# Replacements in a nanobody directed at a CHC2 zinc finger domain-containing protein

The surface that the nanobody covers is built from short strands and adjoining loops, and mixes aromatic, polar and charged side chains. It belongs to a CHC2 zinc finger domain-containing protein from Bacteroidaceae, possibly represented here by a single domain.

Target sequence: MNIETAKQINLADYLHSLGYSPVKQQGINLWYKSPLREETEASFKVNTERNQWYDFGLGKGGGIIELAAHLYATDHVPYLLERIAEQTPHVHPVSFFYGTHALPISIC

Starting nanobody: EVQLVESGGGLVQAGGSLRLSCVASGIISSTSIMAWYRQPPGNERDWVATIEGKDTKYADSVKGRFTVSRDNAKNTLYLQMNSLEPEDTATYYCWDDENLIWGQGTLVTVSS

A model of the two together, with the target as the first chain:
Amino acid sequence: MNIETAKQINLADYLHSLGYSPVKQQGINLWYKSPLREETEASFKVNTERNQWYDFGLGKGGGIIELAAHLYATDHVPYLLERIAEQTPHVHPVSFFYGTHALPISIC
Amino acid sequence: EVQLVESGGGLVQAGGSLRLSCVASGIISSTSIMAWYRQPPGNERDWVATIEGKDTKYADSVKGRFTVSRDNAKNTLYLQMNSLEPEDTATYYCWDDENLIWGQGTLVTVSS
Repeated sequence: MNIETAKQINLADYLHSLGYSPVKQQGINLWYKSPLREETEASFKVNTERNQWYDFGLGKGGGIIELAAHLYATDHVPYLLERIAEQTPHVHPVSFFYGTHALPISIC
Repeated sequence: EVQLVESGGGLVQAGGSLRLSCVASGIISSTSIMAWYRQPPGNERDWVATIEGKDTKYADSVKGRFTVSRDNAKNTLYLQMNSLEPEDTATYYCWDDENLIWGQGTLVTVSS
């Protein structure tokens, strides 16, 4: 997996593969309890148009590679790409359906 | 280009109150996310509060004492700070998530 392919992976699907689900949707934003720290309020946001996250408690954000860097506590990009590929071996880089009764679809 | 200017900071005694304002010089969507942060002397910038429409969120350290609000007609974000403690001493910054910009900050000093 290369960087360009990783950036096309839907962040909400990646988070779902790690066991995280949004607590709320507001327009294009999905709100989560942060996967990067303990908190009582959902202050971790995924912008589904930009495919980017922002954690208001940490004051940090980015794409899927930056998220993995925080999760695995390393900046070693080849390692991160392997970990992302292991969690998303068959995810197609297309838009995923979002709705009140629909879940993100990951193809394993 | 959008700019954010904070005001309302100053010296206040513990137990007192201040109201901070953040005025935007350009167009910011009424549904965009805006936030307050603070940077205590010698420390990192910490999240204080977030507002999106009418939905508000607060850091645990300020919940019940601080209130964030927004006047979209005036392009102004407010932070009402009550029951101030010396630990609230910091430079307070406004954040606009739509344009990814910070204000210049306003200093709040809480004396014992």

All structures and binding outcomes below are predicted, and none is measured. Residues are numbered sequentially along each chain, without an antibody numbering scheme. Every replacement is in the nanobody, and each mutant is made from the best design so far. The starting design has no reliable placement on the target, so its residues cannot be assigned contacts.

## Mutant 1

Lysine 57 to glutamate reverses a charge in CDR2, and aspartate 97 to tryptophan adds bulk in CDR3. Relative to the starting design, the pair weakens the predicted interaction. The mutant also lacks a reliable placement, so the cause is unknown.

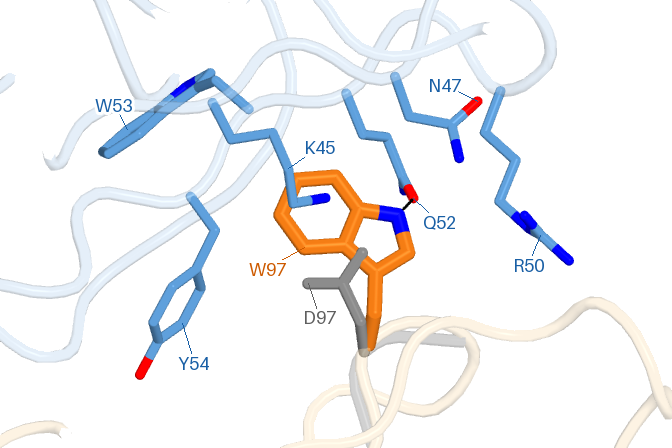
Aspartate 97 to tryptophan near target Lys45, Trp53 and Tyr54, with the old binder overlaid on the new pose (old side chain gray, new orange, target blue). Each close-up shows one of several predicted models, with close polar atoms joined by dashes; the text follows the consensus of the predictions, so the two can differ.

## Mutant 2

Glutamate 52 to glutamine removes a charge from CDR2, while lysine 57 to arginine preserves one. With these replacements, the starting design is expected to remain the better binder. No dependable contacts emerge to explain the difference.

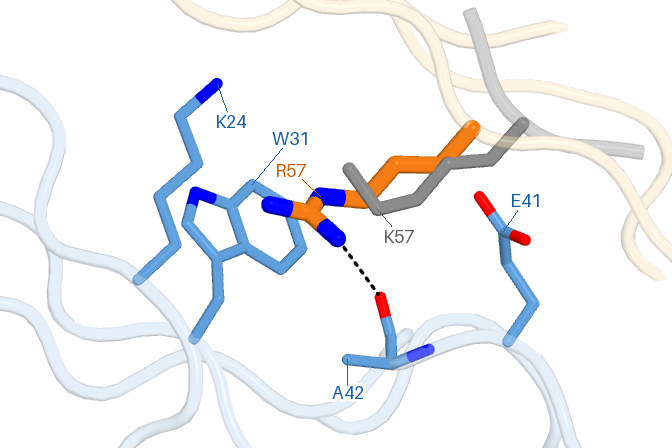
Lysine 57 to arginine, with target Lys24, Trp31, Glu41 and Ala42.

## Mutant 3

Tyrosine 58 to lysine in CDR2 and tryptophan 95 to valine in CDR3 each remove an aromatic side chain. The model indicates impaired binding. The pose remains uncertain, and the two effects cannot be separated.

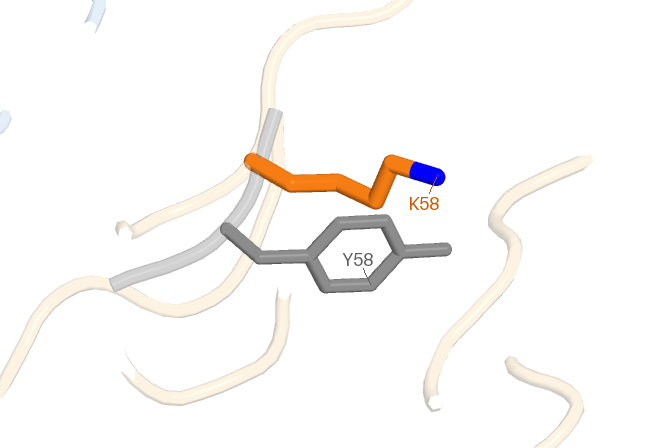
Tyrosine 58 to lysine, with no target residue close enough to draw.

## Mutant 4

In CDR1, isoleucine 33 to leucine moves a branch point and alanine 35 to serine adds a hydroxyl. The computed interaction is weaker than that of the starting design. Neither modest change gives the nanobody a definite site.

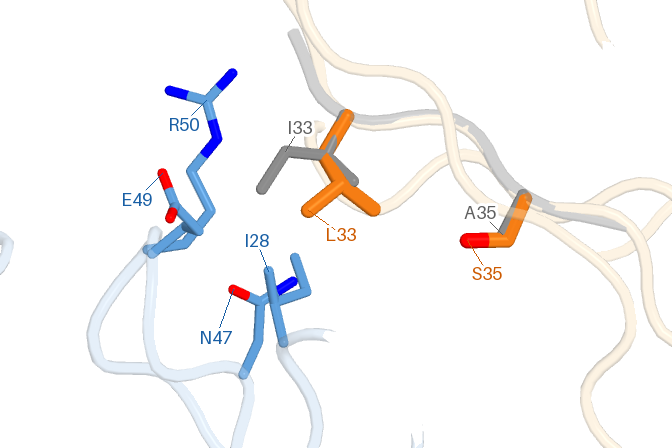
Isoleucine 33 to leucine and alanine 35 to serine near target Ile28, Asn47, Glu49 and Arg50, with the old binder overlaid on the new pose.

## Mutant 5

Threonine 56 to isoleucine makes CDR2 more hydrophobic, and aspartate 97 to serine removes a charge from CDR3. If both are made, the starting design is predicted to bind better than the mutant. There is again no trustworthy interface to interpret.

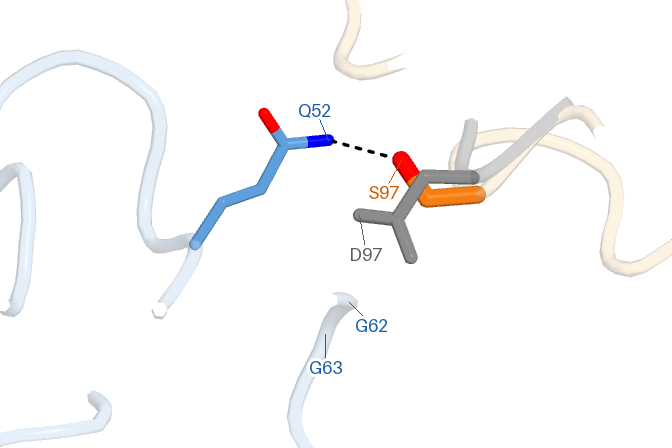
Aspartate 97 to serine near target Gln52, Gly62 and Gly63, with the old binder overlaid on the new pose.

## Mutant 6

Glutamate 52 to glutamine is now paired with glycine 53 to serine, which limits backbone freedom in CDR2. The prediction is impaired binding, with the placement still unresolved. The starting design remains the best design so far.

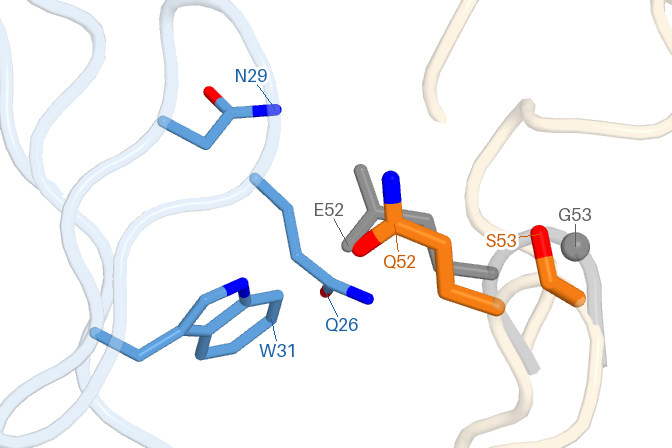
Glutamate 52 to glutamine and glycine 53 to serine, with target Gln26, Asn29 and Trp31.

## Mutant 7

Isoleucine 33 to valine and glutamate 52 to aspartate each shorten a side chain by one carbon. Relative to the starting design, they strengthen the predicted interaction, and both are carried forward.

The nanobody now adopts a well-defined pose. Its Val33 rests against target Trp31 and Phe56, while its Asp52 lies against target Gln26 and Trp31 and hydrogen-bonds to the latter. The shorter side chains may let the nanobody settle closer to these aromatic rings, although neither replacement can be credited alone.

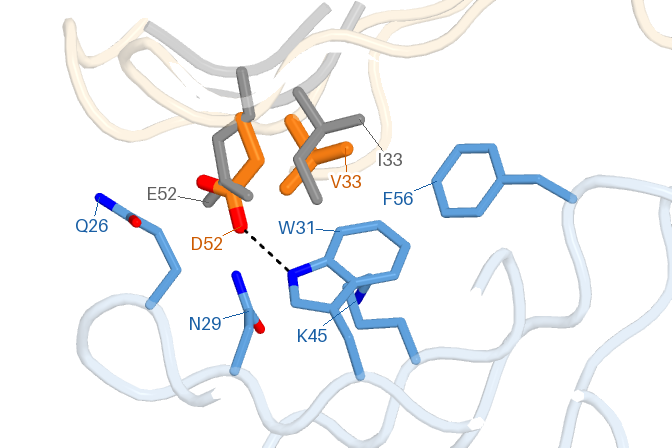
Isoleucine 33 to valine and glutamate 52 to aspartate, with target Gln26, Asn29, Trp31 and Phe56.

## Mutant 8

This mutant combines threonine 31 to aspartate with aspartate 97 to tyrosine. Thr31 has no consistent partner, whereas Asp97 forms a salt bridge with target Lys45 and contacts target Phe56. With both replacements, the best design so far is expected to remain much the better binder.

The defined pose is lost. Either the new charge in CDR1 or the change beside target Lys45 could contribute.

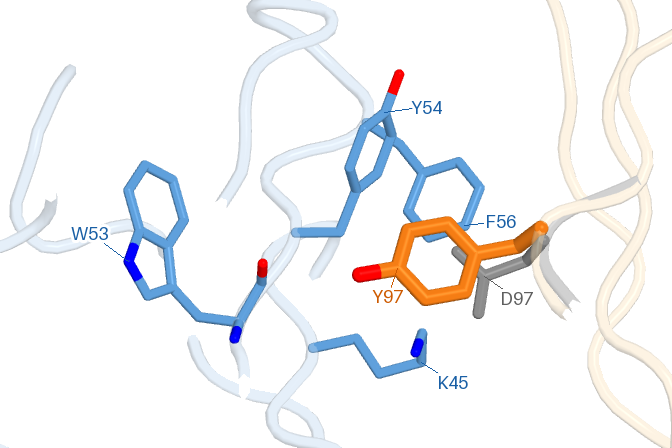
Aspartate 97 to tyrosine near target Lys45, Tyr54 and Phe56, with the mutant overlaid on the earlier pose.

## Mutant 9

Aspartate 52 to tyrosine alters a hydrogen-bonding partner of target Trp31. Lysine 57 to arginine alters a residue that lies against target Trp31 and Ala42 and hydrogen-bonds to the Ala42 backbone. The model indicates severely impaired binding.

No reliable placement survives. A ring may be too large for position 52, though arginine could share the responsibility.

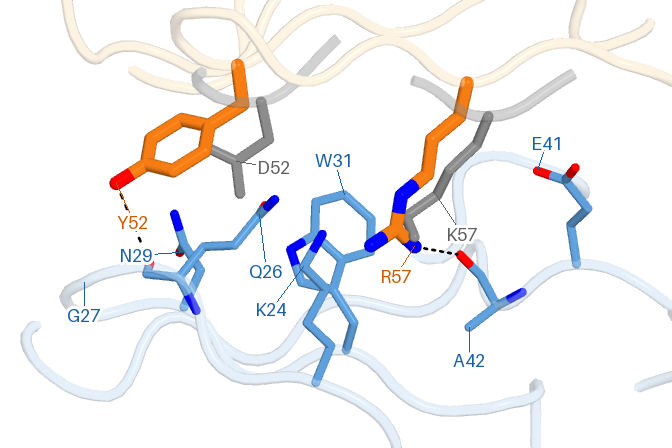
Aspartate 52 to tyrosine and lysine 57 to arginine, with target Gln26, Asn29, Trp31 and Ala42.

## Mutant 10

The replacements are threonine 50 to leucine and tyrosine 58 to histidine. Thr50 contacts target Phe56, and Tyr58 only grazes target Glu41. The predicted interaction is about as strong as in the best design so far, which is retained.

Leu50 reaches target Trp31 as well as Phe56, while His58 stays marginal. Elsewhere, nanobody Asp52 gains a hydrogen bond to target Asn29, and nanobody Asp60 meets target Thr40. These added contacts bring no evident advantage.

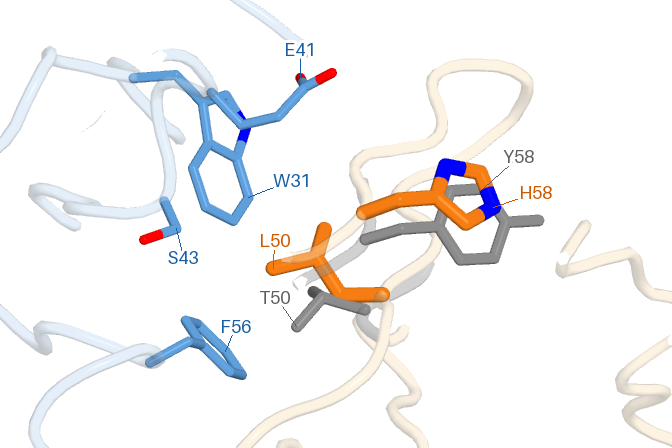
Threonine 50 to leucine and tyrosine 58 to histidine, with target Trp31, Glu41 and Phe56.

## Mutant 11

Lysine 57 to tyrosine and aspartate 97 to tyrosine put rings where the old residues touch target Trp31 and Ala42, and target Lys45 and Phe56, respectively. If both are made, the best design so far is predicted to bind far better than the mutant.

The pose becomes uncertain. A rigid ring may fit poorly where the flexible Lys57 lay, but that effect is not isolated.

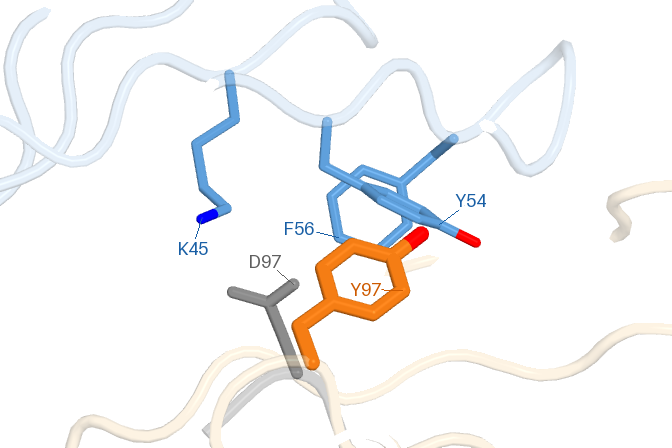
Aspartate 97 to tyrosine near target Lys45, Tyr54 and Phe56, with the mutant overlaid on the earlier pose.

## Mutant 12

Tyrosine 58 to valine shortens a residue at the edge of target Glu41, and aspartate 97 to serine shortens the partner of target Lys45 and Phe56. Modelled binding is greatly impaired.

The nanobody has no dependable placement. Serine plausibly offers neither the charge to pair with that lysine nor the bulk to compensate, and valine may add its own cost.

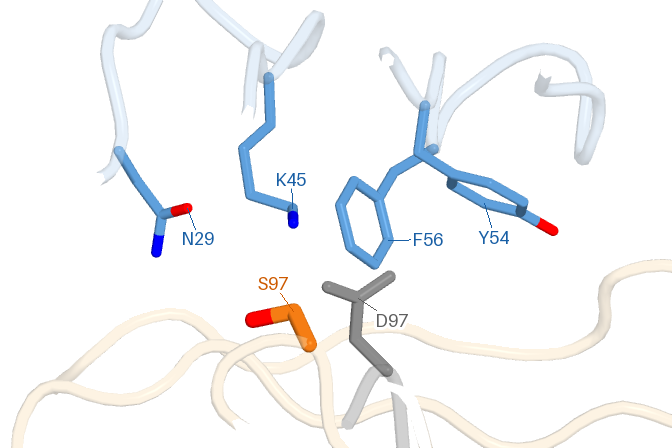
Aspartate 97 to serine, with target Lys45, Tyr54 and Phe56.

## Mutant 13

Valine 33 to leucine enlarges the residue against target Trp31 and Phe56, and tyrosine 58 to isoleucine changes the one grazing target Glu41. Relative to the best design so far, the computed interaction is much weaker.

The pose is again unresolved. Leucine may crowd the target rings, which would agree with mutants 4 and 7. Alternatively, position 58 may disfavor branching near the backbone, a feature shared with mutant 12.

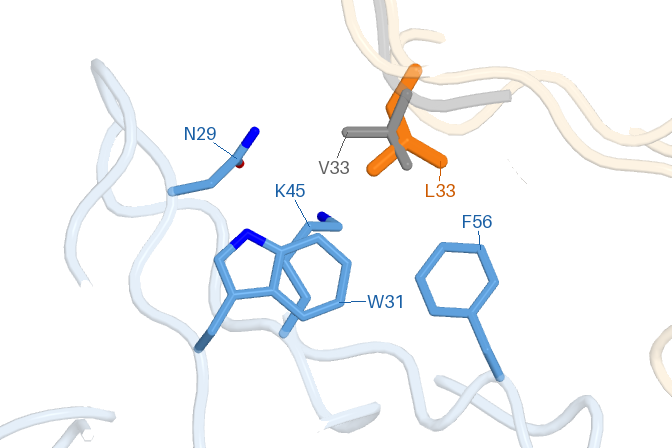
Valine 33 to leucine, with target Asn29, Trp31, Lys45 and Phe56.

## Mutant 14

Lysine 57 to tyrosine, beside target Trp31 and Ala42, now accompanies aspartate 97 to isoleucine, beside target Lys45 and Phe56. The best design so far is expected to remain the better binder by a wide margin.

No credible pose results. Both mutants containing Tyr57 fare badly, which casts suspicion on that ring, but both also change position 97.

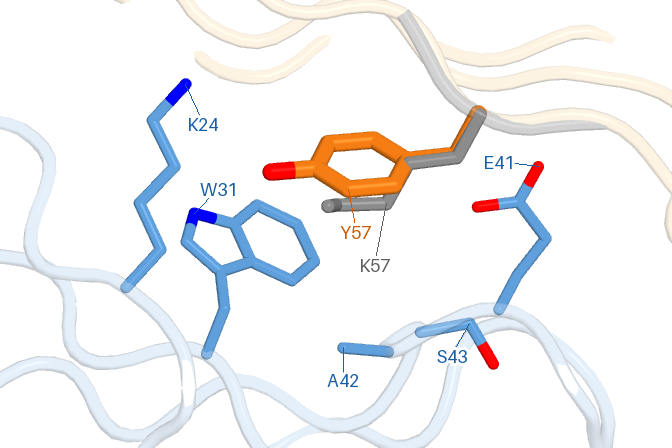
Lysine 57 to tyrosine near target Trp31, Ala42 and Ser43, with the mutant overlaid on the earlier pose.

## Mutant 15

Aspartate 55 to tyrosine removes a salt bridge with target Lys24. Lysine 57 to methionine removes the amine from the residue that touches target Trp31 and bonds to the target Ala42 backbone. The model indicates greatly improved binding, and both replacements are carried forward.

Tyr55 lies against target Lys24 and Trp31, while Met57 keeps the packing on Trp31 and Ala42 without the hydrogen bond. Nanobody Asp52 gains a hydrogen bond to target Asn29, and nanobody Tyr58 a backbone hydrogen bond to target Glu41. Fuller nonpolar coverage of the tryptophan probably outweighs the lost polar contacts, though the two replacements cannot be judged separately.

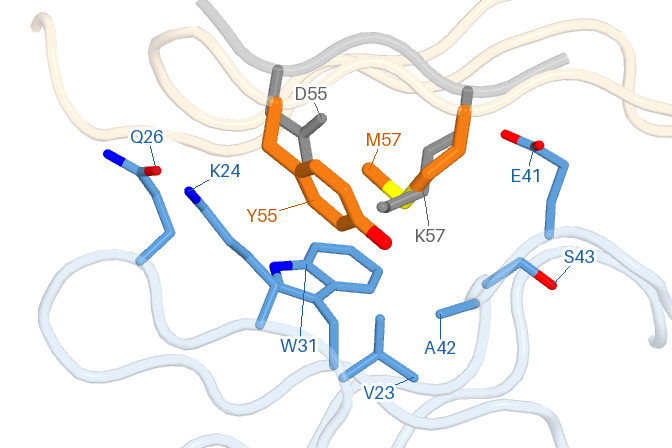
Aspartate 55 to tyrosine and lysine 57 to methionine, with target Lys24, Trp31 and Ala42.

## Mutant 16

The replacements are glycine 53 to aspartate and tyrosine 55 to serine. Gly53 only brushes target Gln26, while Tyr55 covers target Lys24 and Trp31. The pair weakens the predicted interaction relative to the best design so far, which is retained.

Both new residues hydrogen-bond to target Gln26, and Asp53 also packs against it, but the ring's contacts are gone. Such bonds compete with water and may not repay the lost packing. Losing the flexibility of glycine could also matter.

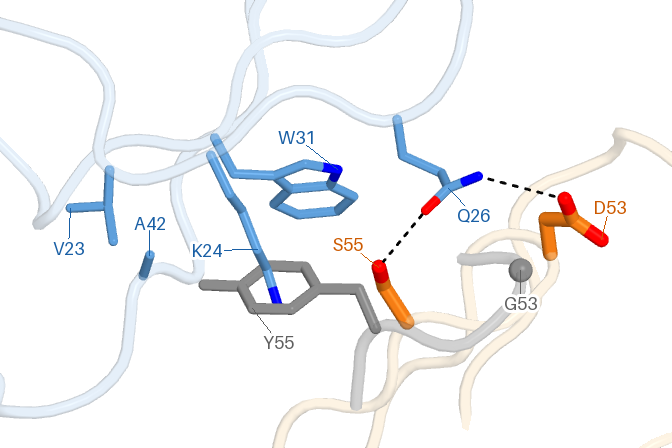
Glycine 53 to aspartate and tyrosine 55 to serine, with target Lys24, Gln26 and Trp31.

## Mutant 17

Tyrosine 58 to arginine changes a residue with a backbone hydrogen bond to target Glu41. Aspartate 97 to tyrosine changes the one that pairs with target Lys45 and touches Phe56. With both made, the best design so far is predicted to be outperformed, and the replacements are kept.

Arg58 retains the backbone bond and adds packing and a salt bridge with target Glu41. Tyr97 hydrogen-bonds to target Lys45 and lies against target Lys45, Tyr54 and Phe56. Nanobody Met57 also reaches target Ser43, and nanobody Asp60 touches target Thr40 and bonds to its backbone.

The salt bridge at position 97 thus appears dispensable. The losses with Tyr97 in mutants 8 and 11 may reflect the accompanying replacements or the earlier form of CDR2.

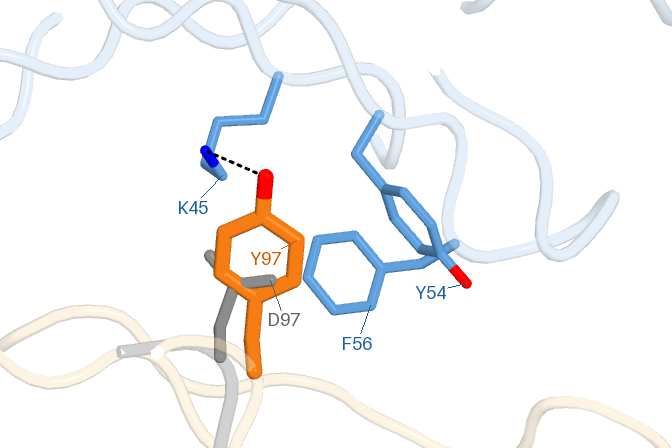
Aspartate 97 to tyrosine, with target Lys45, Tyr54 and Phe56.

## What the predictions favor at this surface

Mutant 17 is the best design overall. It has a confidently modelled interface and is predicted to bind far better than the starting design.

Final nanobody: EVQLVESGGGLVQAGGSLRLSCVASGIISSTSVMAWYRQPPGNERDWVATIDGKYTMRADSVKGRFTVSRDNAKNTLYLQMNSLEPEDTATYYCWDYENLIWGQGTLVTVSS

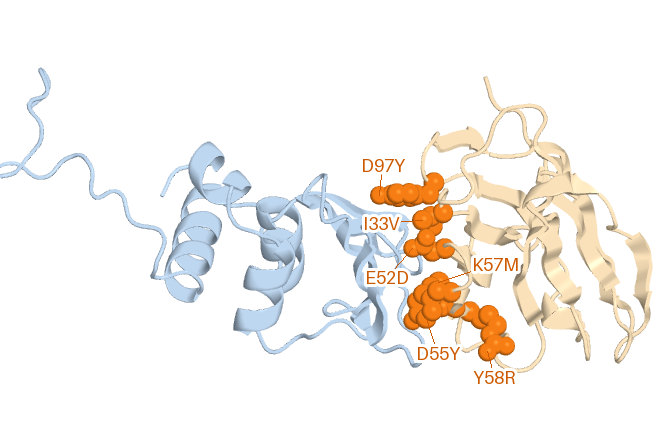
The final complex, with the target pale blue, the nanobody pale orange and the side chains that differ from the start as orange spheres.

The predictions favor close coverage of target Trp31 and Phe56. On the nanobody, small hydrophobic Val33 touches both. Trp31 is further enclosed by aromatic Tyr55, flexible nonpolar Met57 and short Asp52, which hydrogen-bonds to it and to target Asn29. Phe56 is surrounded by nanobody Ala35, Trp47, Thr50, Trp95 and Tyr97, and its backbone bonds to nanobody Tyr37.

Around this core, the preferred side chains combine packing with polar bonds. Nanobody Tyr97 offers target Lys45 both a ring and a hydrogen bond. Nanobody Arg58 and framework Lys63 supply positive charge to target Glu41, while framework Asp60 and Lys63 hydrogen-bond to target Thr40.

The predictions argue against larger residues at nanobody positions 33 and 52, tyrosine or arginine at 57, valine or isoleucine at 58, and serine or isoleucine at 97. They also disfavor trading the ring at 55 for hydrogen bonds to target Gln26. Because every replacement is made as one of a pair, each of these preferences remains an inference.